User: The target is an HTH iclR-type domain-containing protein from Betaproteobacteria.

Target sequence: MDEPNDQVLLAVLAQLWQAALKDRERPWSLTRLSKQSGVPMSSLRRWLSYLRASALVEVAMREDGCVGTAWLTEEGLCACGELFAA

Starting minibinder: SLEEKIDILGRLISAFKIYVKKYEEELAAETSSKNKAKLKLRIKPLKGFIEKFKADRQEVIKEYERELNQ

Predicted structure:
Amino acid sequence: MDEPNDQVLLAVLAQLWQAALKDRERPWSLTRLSKQSGVPMSSLRRWLSYLRASALVEVAMREDGCVGTAWLTEEGLCACGELFAA
Amino acid sequence: SLEEKIDILGRLISAFKIYVKKYEEELAAETSSKNKAKLKLRIKPLKGFIEKFKADRQEVIKEYERELNQ
């Protein structure tokens, strides 16, 4: 049973959804996403890579590869809207 | 990789099913026809995403198996 991994995935998606609700034009940094989700940076980067592979998330990295931002794609916004909206 | 795509799609299916199960249990307990209609409107799109993820996952599995048979 992968319920702990399912909870981590949901935590990451929930924070990406919160970022989109606040301002779609200003994606959150990976540092902010890690802090707000409670997911350690190494785990967050792995989940974002997985979510990028599913086309729900985009990630933009600076040239140094250490700083980046992530946001929900249009498909990701539709999926998370249905999942999290009251 | 194709393996990573298969894995994340499976995890997305599982996560969305948790929410569908939650709402289906609320629907079964609900007595108001108005509230039942609201719950059905929440459940239908979530099931749609589950079916999309399942279809996507099957396509990736077929691609992965094709590569293994080369």
């Amino acid at each position: 049973m992968d319920e702990p991994n399912d909870q981590v995935l949901l935590a990451v998606l929930a924070q990406l959804w919160q970022a989109a609700l606040k301002d779609r034009e200003r994606p959150w940094s990976l540092t902010r996403l890690s802090k707000q989700s409670g997911v350690p940076m190494s785990s967050l980067r792995r989940w974002l890579s997985y979510l990028r592979a599913s086309a729900l998330v985009e990630v933009a990295m600076r040239e140094d590869g250490c700083v980046g931002t992530a946001w929900l794609t249009e498909e990701g916004l539709c999926a998370c809207g249905e999942l999290f909206a009251a | 990789s194709l393996e990573e795509k298969i894995d994340i799609l499976g995890r997305l299916i599982s996560a969305f099913k948790i929410y569908v199960k939650k709402y289906e249990e609320e629907l079964a307990a609900e007595t108001s026809s108005k509230n039942k209609a609201k719950l059905k409107l929440r459940i239908k799109p979530l099931k749609g995403f589950i079916e999309k993820f399942k279809a996507d996952r099957q396509e990736v599995i077929k691609e992965y198996e094709r590569e293994l048979n080369q």

All structures and binding changes here are computed from modelled interfaces, not measured.

What does the binder substitution I8F do?

Model: It is predicted to be neutral, so the starting design stays. In helix 1, I8 rests against target L9, W47, Y50, L51 and S54, and the phenyl ring keeps all but S54. Elsewhere, binder E4 gains a hydrogen bond to target Y50, and binder Y23 gains one to the backbone of target L83.

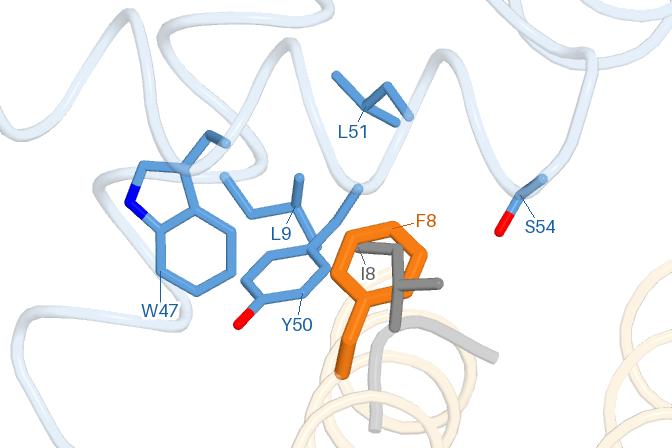
I8F, with the old side chain gray, the new one orange, and target L9, W47, Y50, L51 and S54 blue. Only one of the repeated predictions is pictured each time, with dashes for its possible hydrogen bonds; the text follows the consensus of the predictions, so the two can differ.

User: What about F16V with F49H?

Model: The pair is far inferior by the score. F16 in helix 1 covers target A79 and L83, while F49 in helix 2 meets target C78, A79 and E82. The variant cannot be placed reliably, but shrinking one ring and making the other polar may weaken this packing.

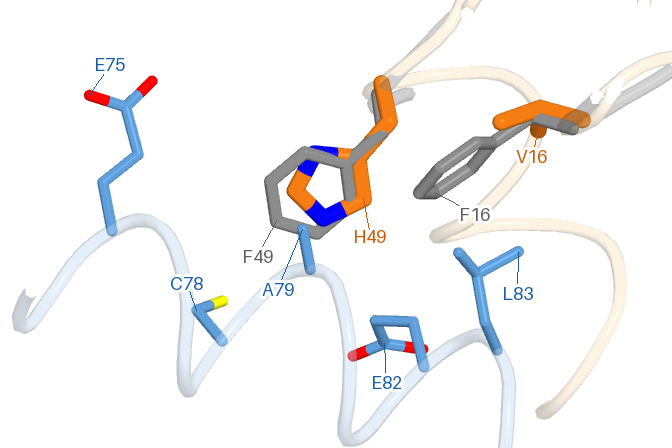
F16V and F49H beside target C78, A79, E82 and L83.

User: And Y19F with R42K?

Model: This step is predicted to be strongly deleterious. Y19 lies against target L10 and L83, and R42 hydrogen-bonds to the backbone of target A85. Both changes are conservative, and with no dependable model of the complex, the contacts do not explain the drop.

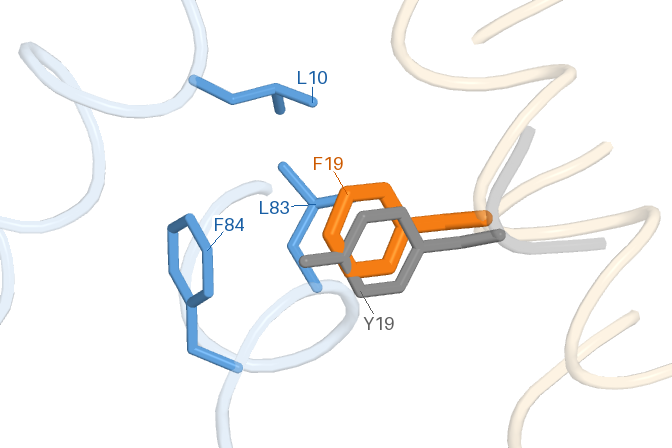
Y19F near target L10, L83 and F84.

User: How do I8R and K52R fare?

Model: They are far inferior by the score. The new contacts are uncertain, but arginine could in principle preserve K52's salt bridge to target E75. A charge in the hydrophobic surroundings of binder position 8 seems the likelier problem, though it is not tested alone.

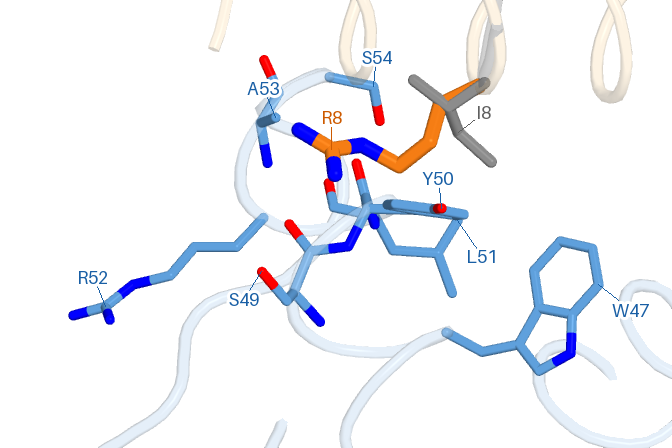
I8R, laid onto the earlier design's pose, with target W47, Y50, L51 and S54.

User: What happens with E4D, K5E and I8T?

Model: A strongly deleterious effect is predicted, with no clear binding arrangement. E4 and K5 originally touch target Y50 and A53, respectively. Shortening the first, reversing the second's charge and replacing I8 with a small polar residue could each loosen this end of helix 1.

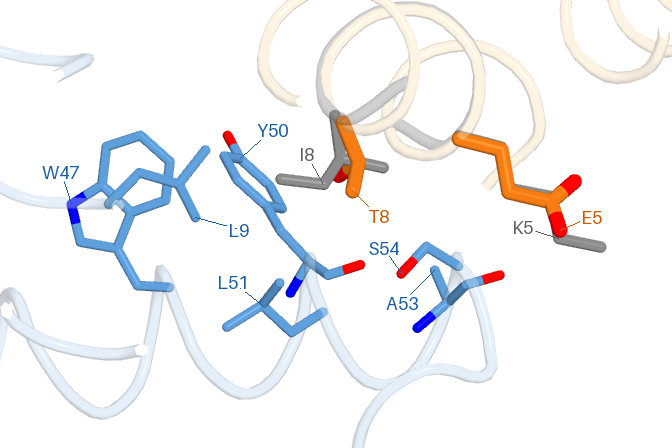
I8T and K5E, superimposed on the earlier pose, near target W47, Y50 and A53.

User: And K5L, R11T and Y19F?

Model: The combination is inferior by the score. K5 contacts target A53, R11 leans on target W47, and Y19 meets target L10 and L83. Where the replacements sit is unresolved, so the cause remains open.

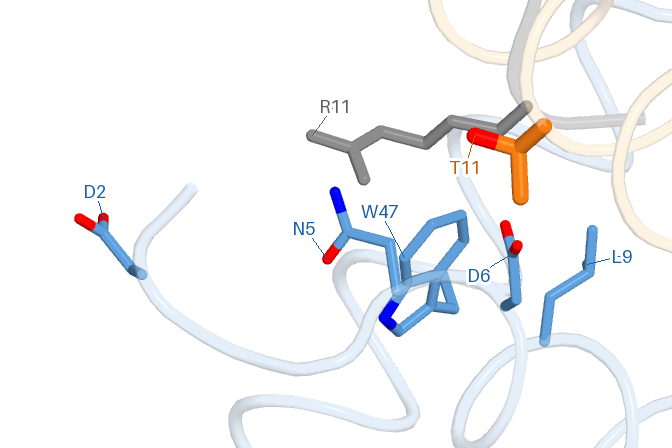
R11T among target N5, D6, L9 and W47.

User: What if I8F comes with Y23A?

Model: That is predicted to be deleterious. Since I8F alone is neutral, the comparison points to Y23A. Y23 only grazes target L83 at the start, but hydrogen-bonds to its backbone in the I8F variant. Alanine cannot make that side-chain bond, a possible explanation even though this complex is uncertain.

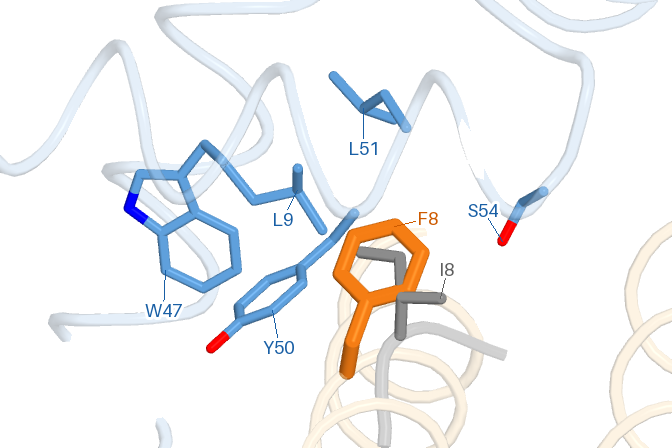
I8F with target L9, W47, Y50 and L51.

User: How about E4F, K5W and R42I?

Model: By the score, this step is far inferior, and it yields no trustworthy placement. Bulky rings may fit poorly where E4 and K5 meet target Y50 and A53, and isoleucine cannot reproduce R42's hydrogen bond to target A85.

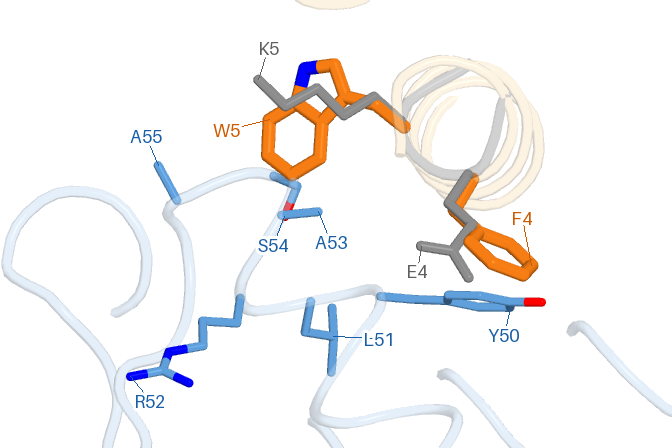
E4F and K5W, overlaid on the earlier pose, beside target Y50, A53 and S54.

User: What does L46I do?

Model: It is predicted to be strongly beneficial, giving the best design so far. Both isomers sit in helix 2 against target E82 and L83, while binder Y23 gains a hydrogen bond to the target's L83 backbone. Branching closer to the main chain may improve the fit, but the contacts hardly explain so large a gain.

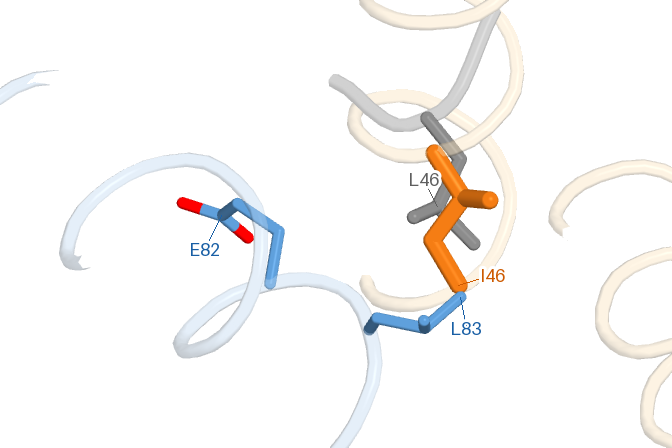
L46I against target E82 and L83.

User: Keeping I46, what do I8F and R11D do?

Model: Together they are far superior by the score, and both carry forward. F8 retains target W47, Y50 and L51 and exchanges S54 for L9. Binder position 11 leaves target W47 to hydrogen-bond with target N5, whose amide suits a carboxylate partner. Binder E4 also bonds to target Y50. The earlier neutrality of I8F suggests that R11D matters, but that comparison lacks I46.

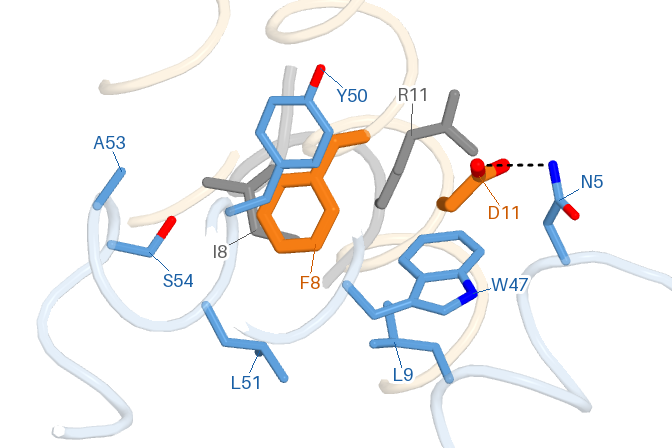
I8F and R11D with target N5, L9, W47 and Y50.

User: From there, what about E4D and D11T?

Model: The prediction is neutral, and neither is kept. The hydrogen bonds to target Y50 and N5 disappear, but D4 still touches target Y50, and T11 nestles among target N5, D6, L9 and W47. Added packing may offset the lost bonds.

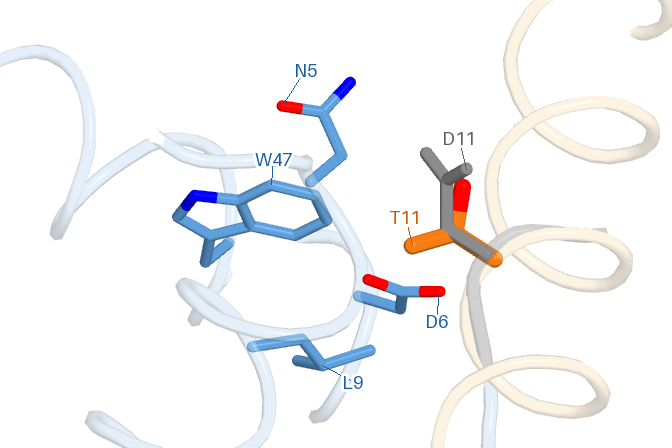
D11T amid target N5, D6, L9 and W47.

User: And K5I, F49N and K52Q?

Model: They are about level by the score, so the best design so far stands. I5 makes fuller contact than lysine with target Y50. N49 gives up the ring's packing against target E75, C78 and A79, only brushing A79, and Q52 loses the salt bridge to target E75. Either those contacts are dispensable here or I5 compensates.

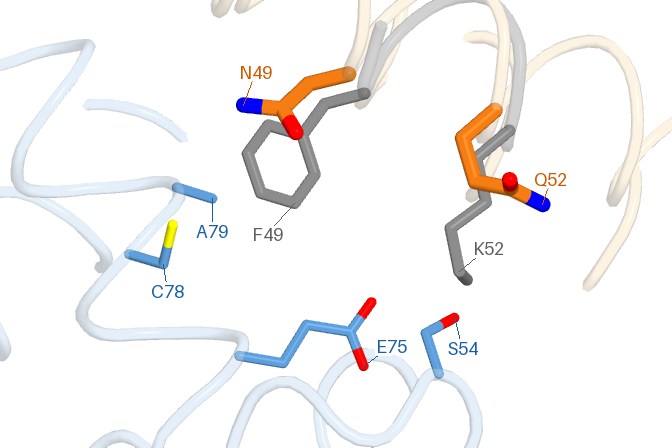
F49N and K52Q near target E75, C78 and A79.

User: What comes of F8Q with K52N?

Model: This pair is predicted to be strongly deleterious, leaving the binder's position uncertain. The previous step tolerates losing the salt bridge to target E75, so suspicion falls on polar glutamine replacing the ring against target L9, W47, Y50 and L51.

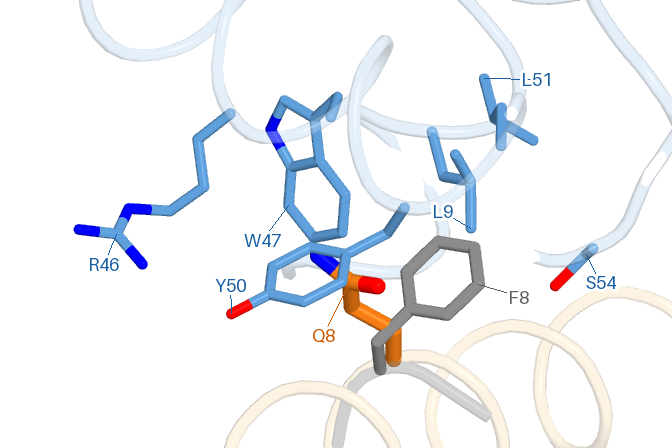
F8Q, placed on the earlier pose, among target L9, W47, Y50 and L51.

User: How do A15R, R42D and F49V compare?

Model: They are far inferior by the score, with no reliable geometry. A15 fits against target D6 and L10, where arginine may be too large. Aspartate cannot donate R42's hydrogen bonds to the backbone of target E82 and A85, and valine offers less surface than F49. Any of these could contribute.

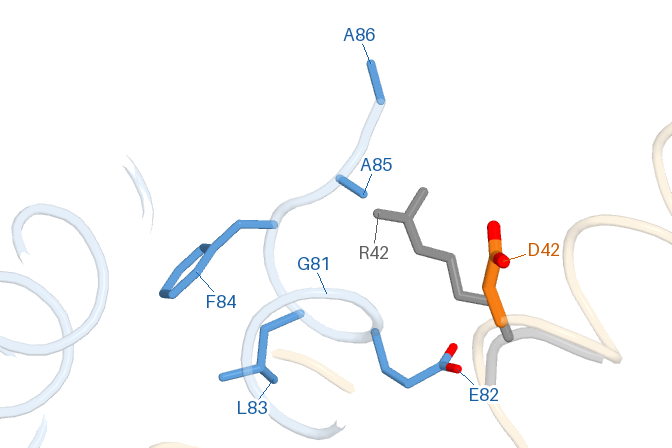
R42D, mapped onto the earlier pose, beside target G81, E82 and A85.

User: And A15K with I46L?

Model: The predicted effect is strongly deleterious. Restoring leucine beside target E82 and L83 undoes a large gain, which might suffice. Lysine may also crowd target D6 and L10, but the model is too uncertain to show that.

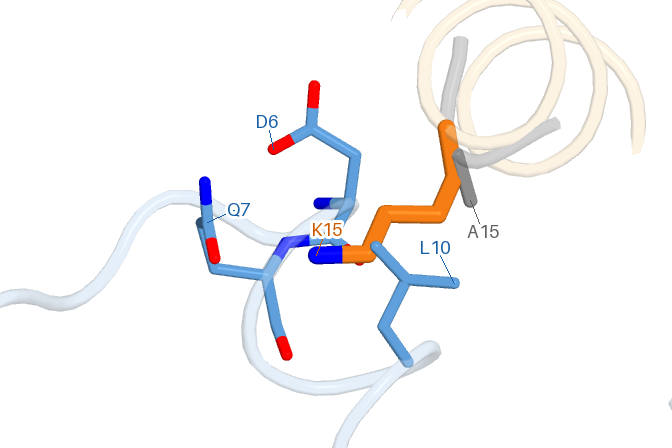
A15K, set onto the earlier pose, near target D6, Q7 and L10.

User: What about Y19F, R42K and F49L?

Model: This step is predicted to be neutral and is not retained. F19 keeps tyrosine's contacts with target L10, L83 and F84. K42 holds the backbone bond to target A85 but not E82, and L49 meets target A79 and E82. Y19F and R42K fare badly in the starting design, so their effect apparently depends on the surrounding sequence.

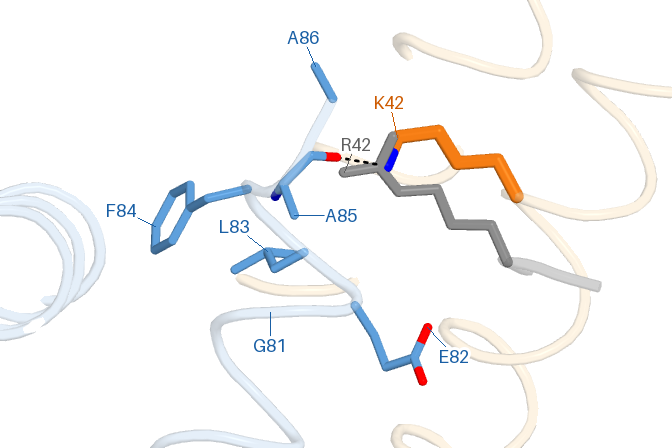
R42K alongside target E82, A85 and A86.

User: What do K5L, L9Y and P45R do?

Model: They are predicted to be beneficial, and all are kept. Binder K5 and L9 scarcely reach the target, whereas L5 and Y9 rest on target A53 and S54. R45 keeps proline's contact with target E82 and adds a salt bridge. Binder R42 also gains a bond to the backbone of target G81. Broader packing and charge pairing may both help, but no single substitution can be credited.

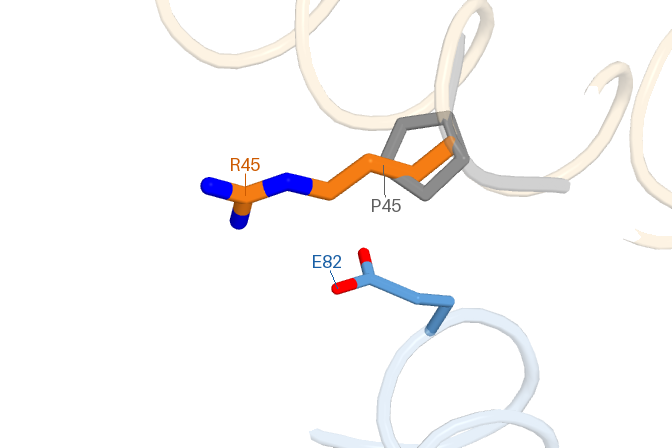
P45R next to target E82.

User: Which design ranks highest, and what does this target want?

Model: The best carries K5L, I8F, L9Y, R11D, P45R and L46I, and is far superior to the start by the score.

Final sequence: SLEELIDFYGDLISAFKIYVKKYEEELAAETSSKNKAKLKLRIKRIKGFIEKFKADRQEVIKEYERELNQ

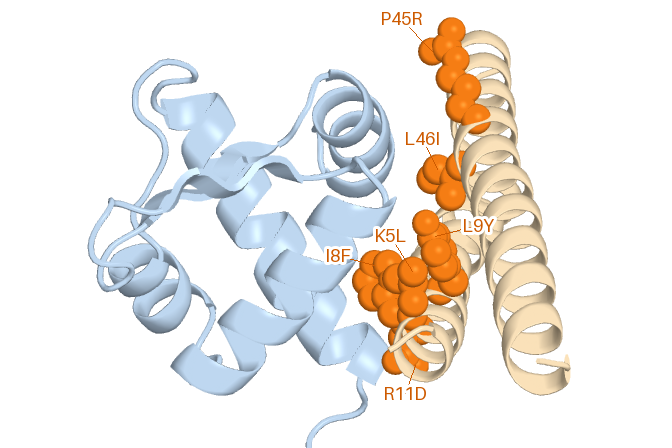
The final complex, with the target pale blue, the binder pale orange, and side chains differing from the start as orange spheres.

On helix 1, the predictions favor a sizeable hydrophobic residue at position 8, such as phenylalanine, against target L9, W47, Y50 and L51. The best design flanks it with L5 and Y9, and either aspartate or threonine can serve at position 11 near target N5. Small A15, aromatic F16 and Y19, and hydrogen-bonding Y23 appear worth keeping, although the evidence comes from combined substitutions.

On helix 2, the clearest preference is isoleucine over leucine at position 46. The predictions also favor designs with a positively charged hydrogen-bond donor at 42, facing the target backbone around A85, and arginine at 45, opposite target E82. Binder positions 49 and 52 seem more forgiving in the improved designs.

The predictions argue against polar or charged residues at binder position 8 and, less certainly, long charged side chains at 15, smaller ones at 16 or 23, and acidic or aliphatic ones at 42.